Client: The target is the pili assembly chaperone N-terminal domain-containing protein from Burkholderia: MKNRTPNKFCVPILAGLALVSTTSHADSLKLESSVVLVDAGKGEASLGVLNNDKGPLLMVTRLEKIPEEPTQRLTVTPPVARIEPGDTQVVRFFLVSKDDIKVEHLERVSFEGVPPKDDNSVHISIRQNIPVIIRPKNLARNDEPWKLLTWARTASGLSMKNTGPYVVRMAQAATLLPSKTAIALPRTYILPGETLDIKTKAPNVSDTDIEISPASLYGYIVGKYPAKIGSSTSDAATASTGAASSAAASTPQ

The starting minibinder is: SHVFLQIENEAMSQENTPRVWEVDPETGERLRLLNEVKPKVPKEEITEEVLKDLVREAMKDQPEEAIQEALAQMKGIAKFLRSL

Computed backbone of the complex, before any changes:
């Protein structure tokens, strides 16, 4: 049984294509940046949201939590706004409380561009999601916080520990060197103080580095960074004999 | 009745897996995921054909007229998503 009758589909499609050929859904909201940085000292940030479409859009803004950050620290305004073509809506982010911001924290925000209702039976909107990073008041800027990650061999693969106070974001794809074995990280972010396990098919006895693709503070991938994989046990103690004096001075463990 | 779809994009990631949601037209809530969850791929691999295939999968229970209307509306969306 088929409804492939050309007359039925040709006639509605031709009429529908004339109405939908305006490409009003081809573009949507364009965000000023791919990351929002909220300085806890100021307690607020803003983001421009451009309507890059040919018709008006209803912007719907939602803050979203990641599983590891259950505390909602921000509010956003306006949550809904009509934006005419070519216009920019400024969205403002407000920190609810500054009292316990000692490390960077991660939230997300989404922006949906909802086209006007029409007589079509199908309505499509585009939702874009970006990170929001809350930075402590007195935290020094670090343009390469991924260098504070430490990597170690484990029985099931590797572990990655974030020893710094910065959220580190990176592509999920990574490569072991020198074997060039592709692996997937468990997430595209690691929070201050977290340790993540990375399972591989076998412990990498010959690989010495993991090549990651970190994101800059402004959200761009900045190329590849080969990080050294440390020993999990006695080899680290032997290799650090010559450097133990300087490392021992800072052993908070 | 009308079909309300939301195409979700994670703009910060070099890898993405576009998702098509059925949404409540009055609240904007995502009601259910309409396509199979697939591994993330580099965003450059999210072509017009890939998105159209996802929309066909999401609308497999819809009349062909509605599917063709959706596909016509998809023109240029893949290029826009890759530019983010």
């Amino acid at each position: 049984m088929k409804n492939r009758t050309p007359n039925k589909f040709c006639v509605p499609i031709l009429a529908g294509l004339a109405l939908v050929s305006t490409t009003s859904h081809a573009d949507s909201l364009k965000l000023e940046s791919s990351v929002v940085l909220v300085d806890a000292g100021k307690g607020e940030a803003s983001l421009g949201v451009l309507n890059n479409d040919k018709g008006p859009l209803l912007m719907v803004t939602r803050l979203e939590k990641i599983p590891e950050e259950p505390t909602q620290r921000l509010t956003v305004t306006p949550p809904v706004a009509r934006i005419e073509p070519g216009d920019t809506q400024v969205v403002r982010f407000f920190l609810v409380s500054k009292d316990d911001i000692k490390v960077e924290h991660l939230e997300r925000v989404s922006f949906e561009g909802v086209p006007p209702k029409d007589d079509n039976s199908v309505h499509i909107s585009i939702r874009q999601n970006i990170p929001v990073i809350i930075r402590p008041k007195n935290l020094a800027r670090n343009d390469e916080p991924w260098k504070l990650l430490t990597w170690a061999r484990t029985a099931s693969g590797l572990s990655m520990k974030n020893t710094g106070p910065y959220v580190v974001r990176m592509a999920q794809a990574a490569t072991l060197l020198p074997s060039k074995t592709a692996i997937a990280l468990p997430r595209t972010y690691i929070l201050p103080g977290e340790t993540l396990d990375i399972k591989t098919k076998a412990p990498n006895v010959s690989d010495t580095d993991i090549e990651i693709s970190p994101a800059s503070l402004y959200g761009y991938i900045v190329g590849k960074y080969p990080a050294k994989i440390g020993s999990s046990t006695s080899d680290a103690a032997t290799a650090s004999t010559g450097a133990a004096s300087s490392a021992a001075a800072s052993t908070p463990q | 009745s009308h079909v309300f779809l939301q195409i979700e994009n994670e703009a910060m990631s070099q890898e993405n897996t576009p998702r098509v949601w059925e949404v409540d037209p009055e609240t904007g809530e995502r009601l259910r995921l309409l396509n199979e969850v697939k591994p993330k791929v580099p965003k450059e691999e999210i072509t017009e054909e890939v998105l159209k295939d996802l929309v066909r999968e999401a609308m497999k229970d819809q009349p062909e007229e509605a599917i063709q209307e959706a596909l016509a509306q998809m023109k240029g969306i893949a290029k826009f998503l890759r530019s983010l």

Consultant: Every structure and effect here comes from a prediction model, with no binding measurements behind it.

Client: What happens with I7→S and A11→E in the binder's first strand?

Consultant: The pair is predicted to be strongly deleterious. Originally, I7 rests against target I124 and pairs its backbone with S125 and R127, while A11 pairs with target N129. The variant has no reliable placement. Serine gives up hydrophobic bulk and glutamate adds charge, so either could be responsible.

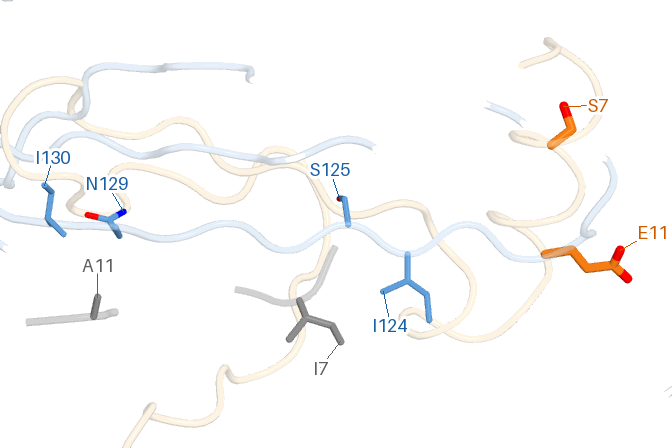
I7→S and A11→E overlaid on the earlier pose near target I124, S125 and N129, with old side chains gray, new ones orange and target residues blue. Here and below, any dashes link polar atoms that lie close in one sampled model; only those that persist from model to model count as bonds in the text.

Client: And G76→M, in the second helix?

Consultant: It is expected to reduce affinity sharply. Binder G76 only grazes target A26, and methionine leaves the binding arrangement uncertain. There may be too little room for a long side chain.

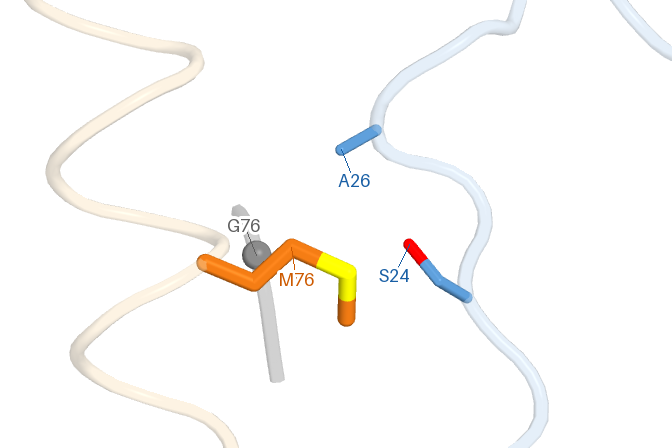
G76→M beside target S24 and A26.

Client: What about G28→W, in a binder loop?

Consultant: The calculation heavily disfavors it. G28 lightly brushes target R62, and with tryptophan no dependable complex emerges. The loop may need glycine's flexibility or small size.

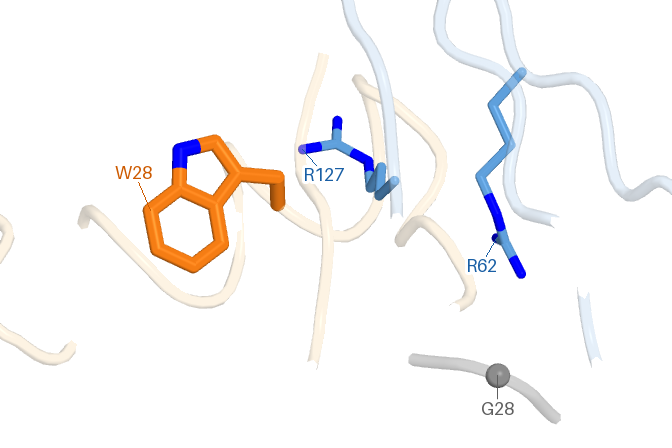
G28→W overlaid on the earlier pose near target R62 and R127.

Client: How does I7→Q fare alone?

Consultant: This design is predicted to bind much more weakly. The contacts of I7 with target I124, S125 and R127 give way to an uncertain placement. Glutamine can make the same backbone hydrogen bonds, so I infer that isoleucine's nonpolar, strand-friendly side chain matters.

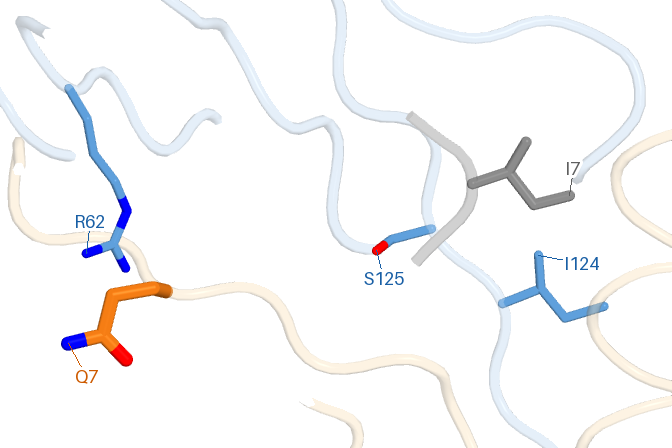
I7→Q overlaid on the earlier pose near target R62, I124 and S125.

Client: Suppose the second helix takes E69→F and A70→M?

Consultant: Together they are expected to reduce affinity greatly. Binder E69 hydrogen-bonds to target S121 and the V122 backbone, while A70 skims V122 and I124. The variant cannot be placed with confidence. Crowding or lost hydrogen bonds could explain that, but the substitutions cannot be separated.

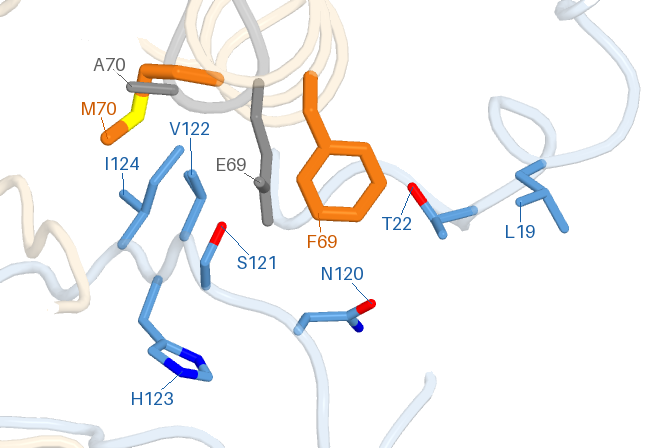
E69→F and A70→M near target S121, V122 and I124.

Client: What does Q73→I do in that helix?

Consultant: It is predicted to be highly deleterious. Binder Q73 hydrogen-bonds to the backbone of target V122, which isoleucine's side chain cannot do. I73 instead touches target T23 and I124, the binder shifts, and its V3 loses contact with V122. The hydrogen bond may help position the helix.

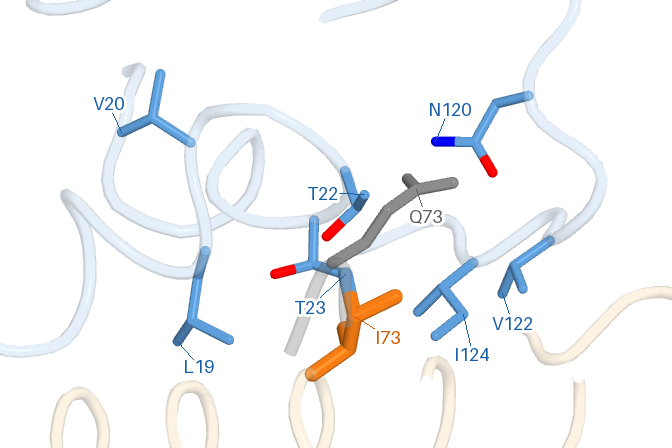
Q73→I near target T23, V122 and I124.

Client: And E8→R with F80→L?

Consultant: The calculation strongly disfavors the combination. Binder E8 forms a salt bridge with target R127, and F80, in the second helix, lies against target D27, S28 and I126. No trustworthy arrangement remains. Charge repulsion and the missing aromatic ring are both plausible causes.

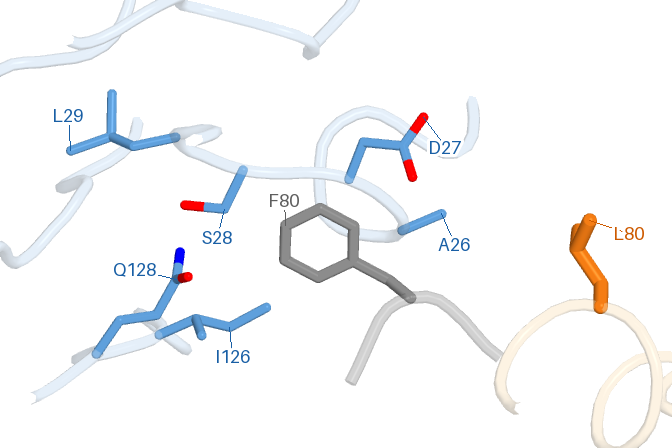
F80→L overlaid on the earlier pose near target D27, S28 and I126.

Client: How about E29→P, in the loop?

Consultant: Much weaker binding is predicted. Binder E29 makes only glancing contact with target R62, yet proline leaves the complex uncertain. That contact explains little, although proline might distort the loop.

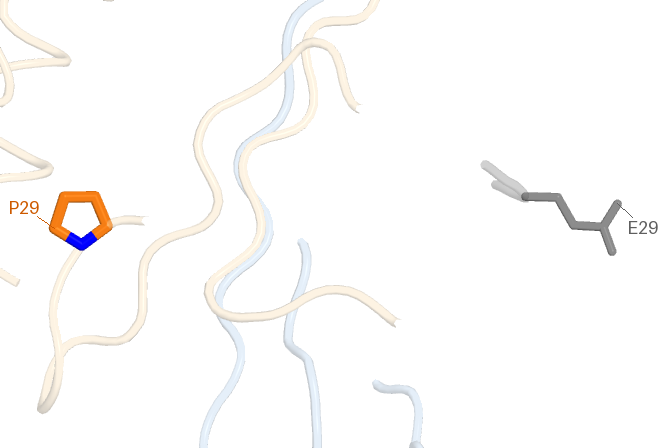
E29→P overlaid on the earlier pose, with no target residue close enough to draw.

Client: What about P18→L, in the second strand?

Consultant: It is expected to enhance affinity greatly, and this design replaces the start as the running best. Neither proline nor leucine touches the target consistently. The binder shifts, its F4 gaining contact with target V114, I124 and S125 while its H2 loses hydrogen bonds to N120 and H123. The effect looks indirect: leucine restores a backbone NH and may suit the strand better.

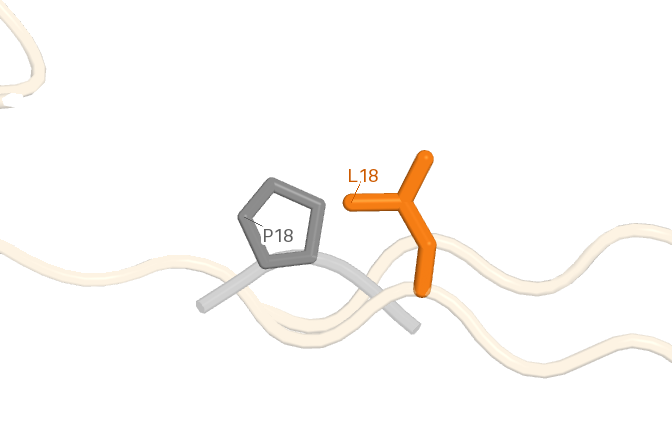
P18→L with the old binder overlaid on the new pose and no target residue close enough to draw.

Client: On that background, what do Q6→R and E8→K do in the first strand?

Consultant: They are predicted to be strongly deleterious. Binder Q6 hydrogen-bonds to target E112, while E8 bridges to R127 and hydrogen-bonds to N129. Afterward, R6 sits near the like-charged R127 and K8 scarcely reaches N129. Added positive charge probably suits this patch poorly.

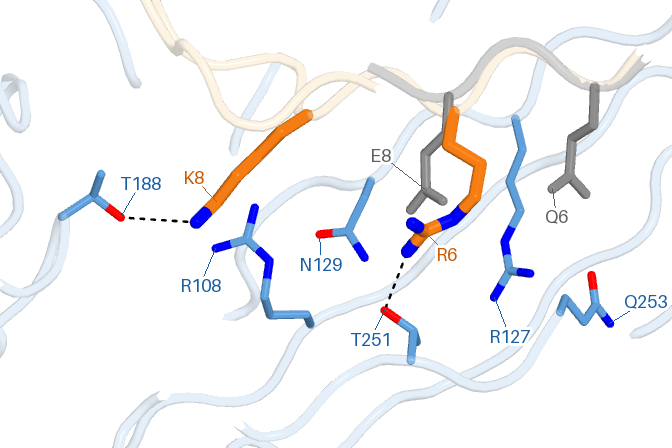
Q6→R and E8→K near target R108, R127 and N129, with the old binder overlaid on the new pose.

Client: And Q6→R with E10→R, further along the strand?

Consultant: This pair is also heavily disfavored. Binder R6 gains a salt bridge with target E112 but remains close to R127. Binder E10 had a salt bridge with target R108, where R10 now meets a like charge. Repulsion may outweigh the new attraction, though neither substitution is isolated.

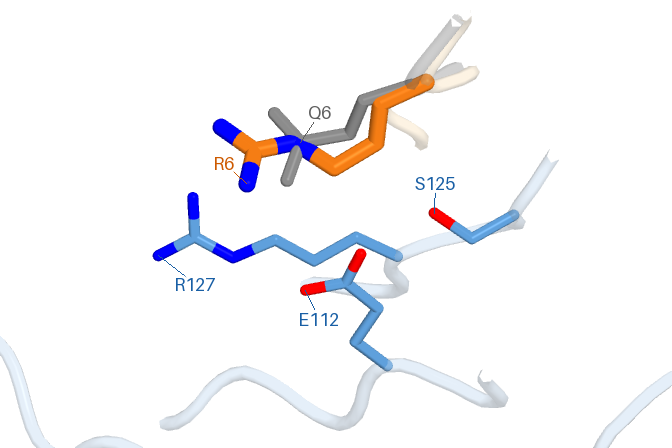
Q6→R near target E112, S125 and R127.

Client: What happens with E69→I?

Consultant: It is predicted to be neutral, so the running best stands. Isoleucine gives up the hydrogen bonds to target S121 but still leans on V122. Those bonds seem dispensable when a compact nonpolar side chain takes over.

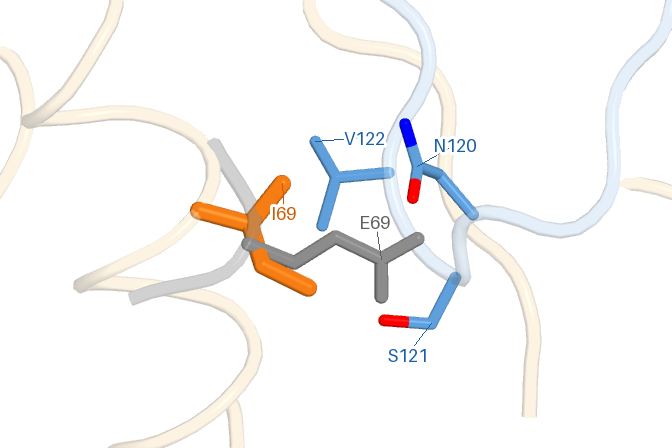
E69→I beside target N120, S121 and V122.

Client: How about F4→N in the first strand, with Q73→R?

Consultant: This design is predicted to bind more tightly and becomes the running best, keeping L18. Binder N4 trades phenylalanine's contacts with target V114, H123, I124 and S125 for a hydrogen bond to H123. R73 preserves the bond to the target's V122 backbone that isoleucine lost. Binder Q6 gains a hydrogen bond to target R127, while E8 loses its salt bridge there. Polar pairing may suit these sites, but neither substitution can take sole credit.

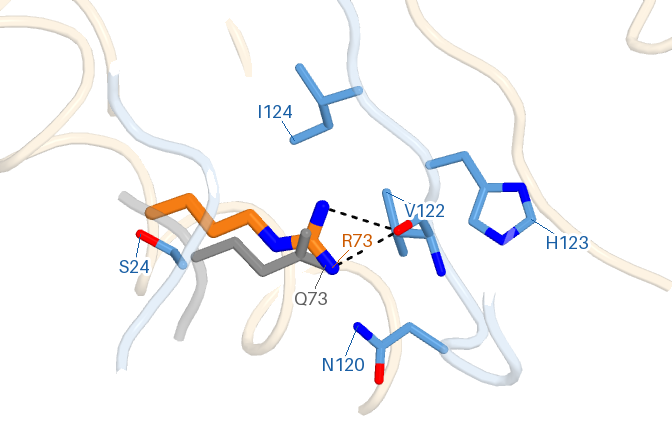
Q73→R near target N120, V122 and I124.

Client: And I7→K with Q14→N, in the following loop?

Consultant: They are expected to reduce affinity substantially. The binder adopts a different pose, with K7 losing isoleucine's contact with target I124 and its pairing with S125 and R127. N14 reaches target R108, whereas Q14 had no consistent partner. I suspect the lysine, since glutamine alone at position 7 also fares badly.

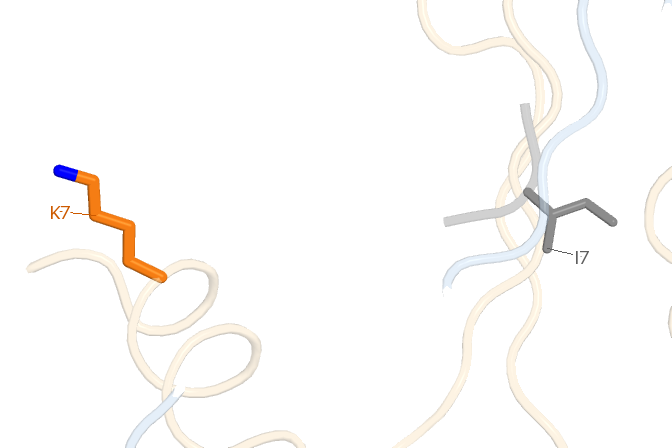
I7→K with the old binder overlaid on the new pose and no target residue close enough to draw.

Client: What does I77→M do in the second helix?

Consultant: The calculation is essentially indifferent, and it is not carried forward. Methionine keeps isoleucine's contact with target I126 and adds A26, while binder R73 gains a salt bridge with target D118. Either hydrophobic residue seems adequate.

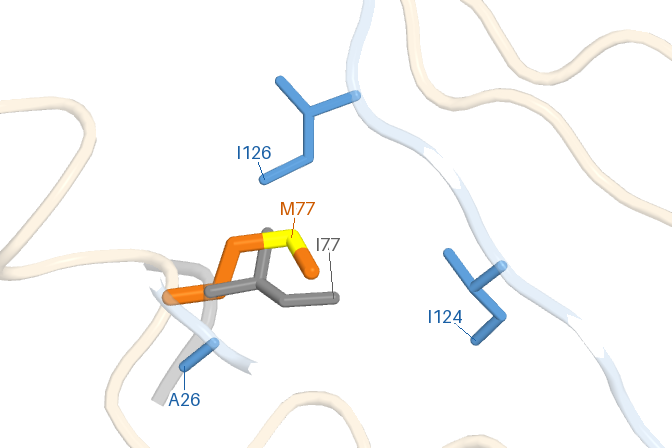
I77→M near target A26, I124 and I126.

Client: What about E8→A with E69→R?

Consultant: The pair is predicted to be deleterious. Binder A8 still touches target R127 and removes a like-charge approach to E64, but loses the hydrogen bond to N129. R69 retains a hydrogen bond to target S121 but loses the bonds to the S121 and V122 backbone. Since isoleucine is tolerated at 69, the cost may come from arginine's size or charge, or from trimming E8.

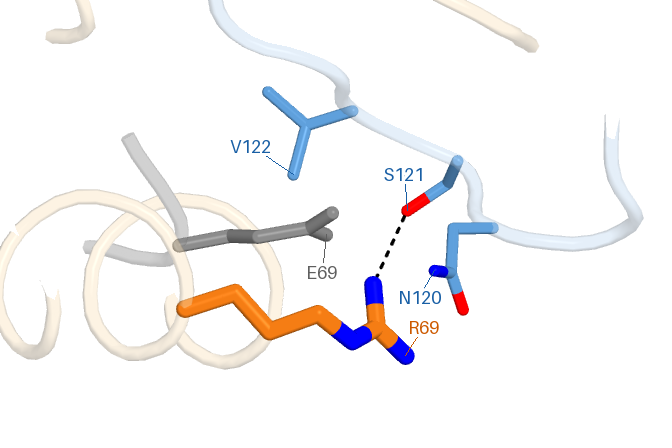
E69→R beside target N120, S121 and V122.

Client: And L84→Q, at the binder's C-terminus?

Consultant: Predicted affinity is about unchanged, so L84 stays. Leucine touches target K30 and Q128, while glutamine gives up K30 and hydrogen-bonds to Q128. The exchange appears roughly even.

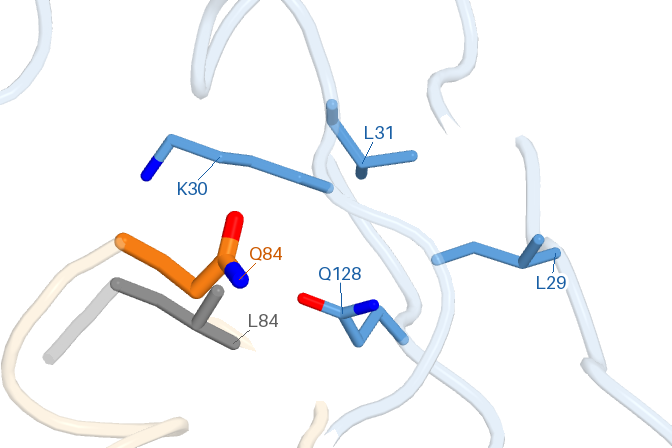
L84→Q near target K30 and Q128.

Client: How does E69→W fare?

Consultant: It is strongly disfavored by the calculation. Tryptophan contacts target V122 and I124, the hydrogen bonds from position 69 disappear, and the binder shifts. Isoleucine also lacks those bonds without penalty, so bulk is the likelier problem.

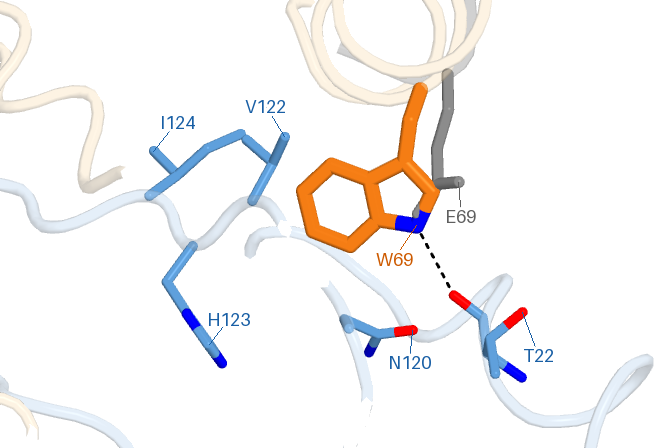
E69→W near target N120, V122 and I124, with the old binder overlaid on the new pose.

Client: Which design is best overall?

Consultant: The one carrying P18→L, F4→N and Q73→R, which is predicted to bind much more tightly than the start, with a confidently modelled interface: SHVNLQIENEAMSQENTLRVWEVDPETGERLRLLNEVKPKVPKEEITEEVLKDLVREAMKDQPEEAIQEALARMKGIAKFLRSL

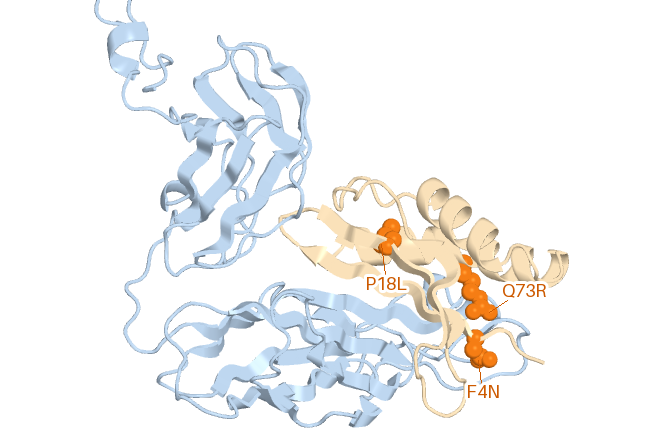
The final complex, with the target pale blue, the binder pale orange and side chains that differ from the start as orange spheres.

Client: What does this target want from a binder?

Consultant: The predictions favor a strand whose backbone, at binder positions 3, 5, 7, 9 and 11, pairs along target S121 to N129. They favor isoleucine at 7 against target I124 over polar or charged replacements. Designs do best with glutamine at 6 and glutamate at 8 and 10, while those adding positive charge near target R108 and R127 fare poorly.

In the second helix, the calculations favor a hydrogen-bond donor at 73 for the target's V122 backbone, with arginine there and asparagine at 4 supported as a pair. Position 69 accepts glutamate or isoleucine, and 77 accepts isoleucine or methionine against target I126. F80 also covers I126, though its contribution is never isolated, and 84 tolerates leucine or glutamine.

Away from direct contact, leucine is favored over proline at 18. The predictions argue against large aromatics at 69, bulky replacements for G28 or G76, and proline at 29.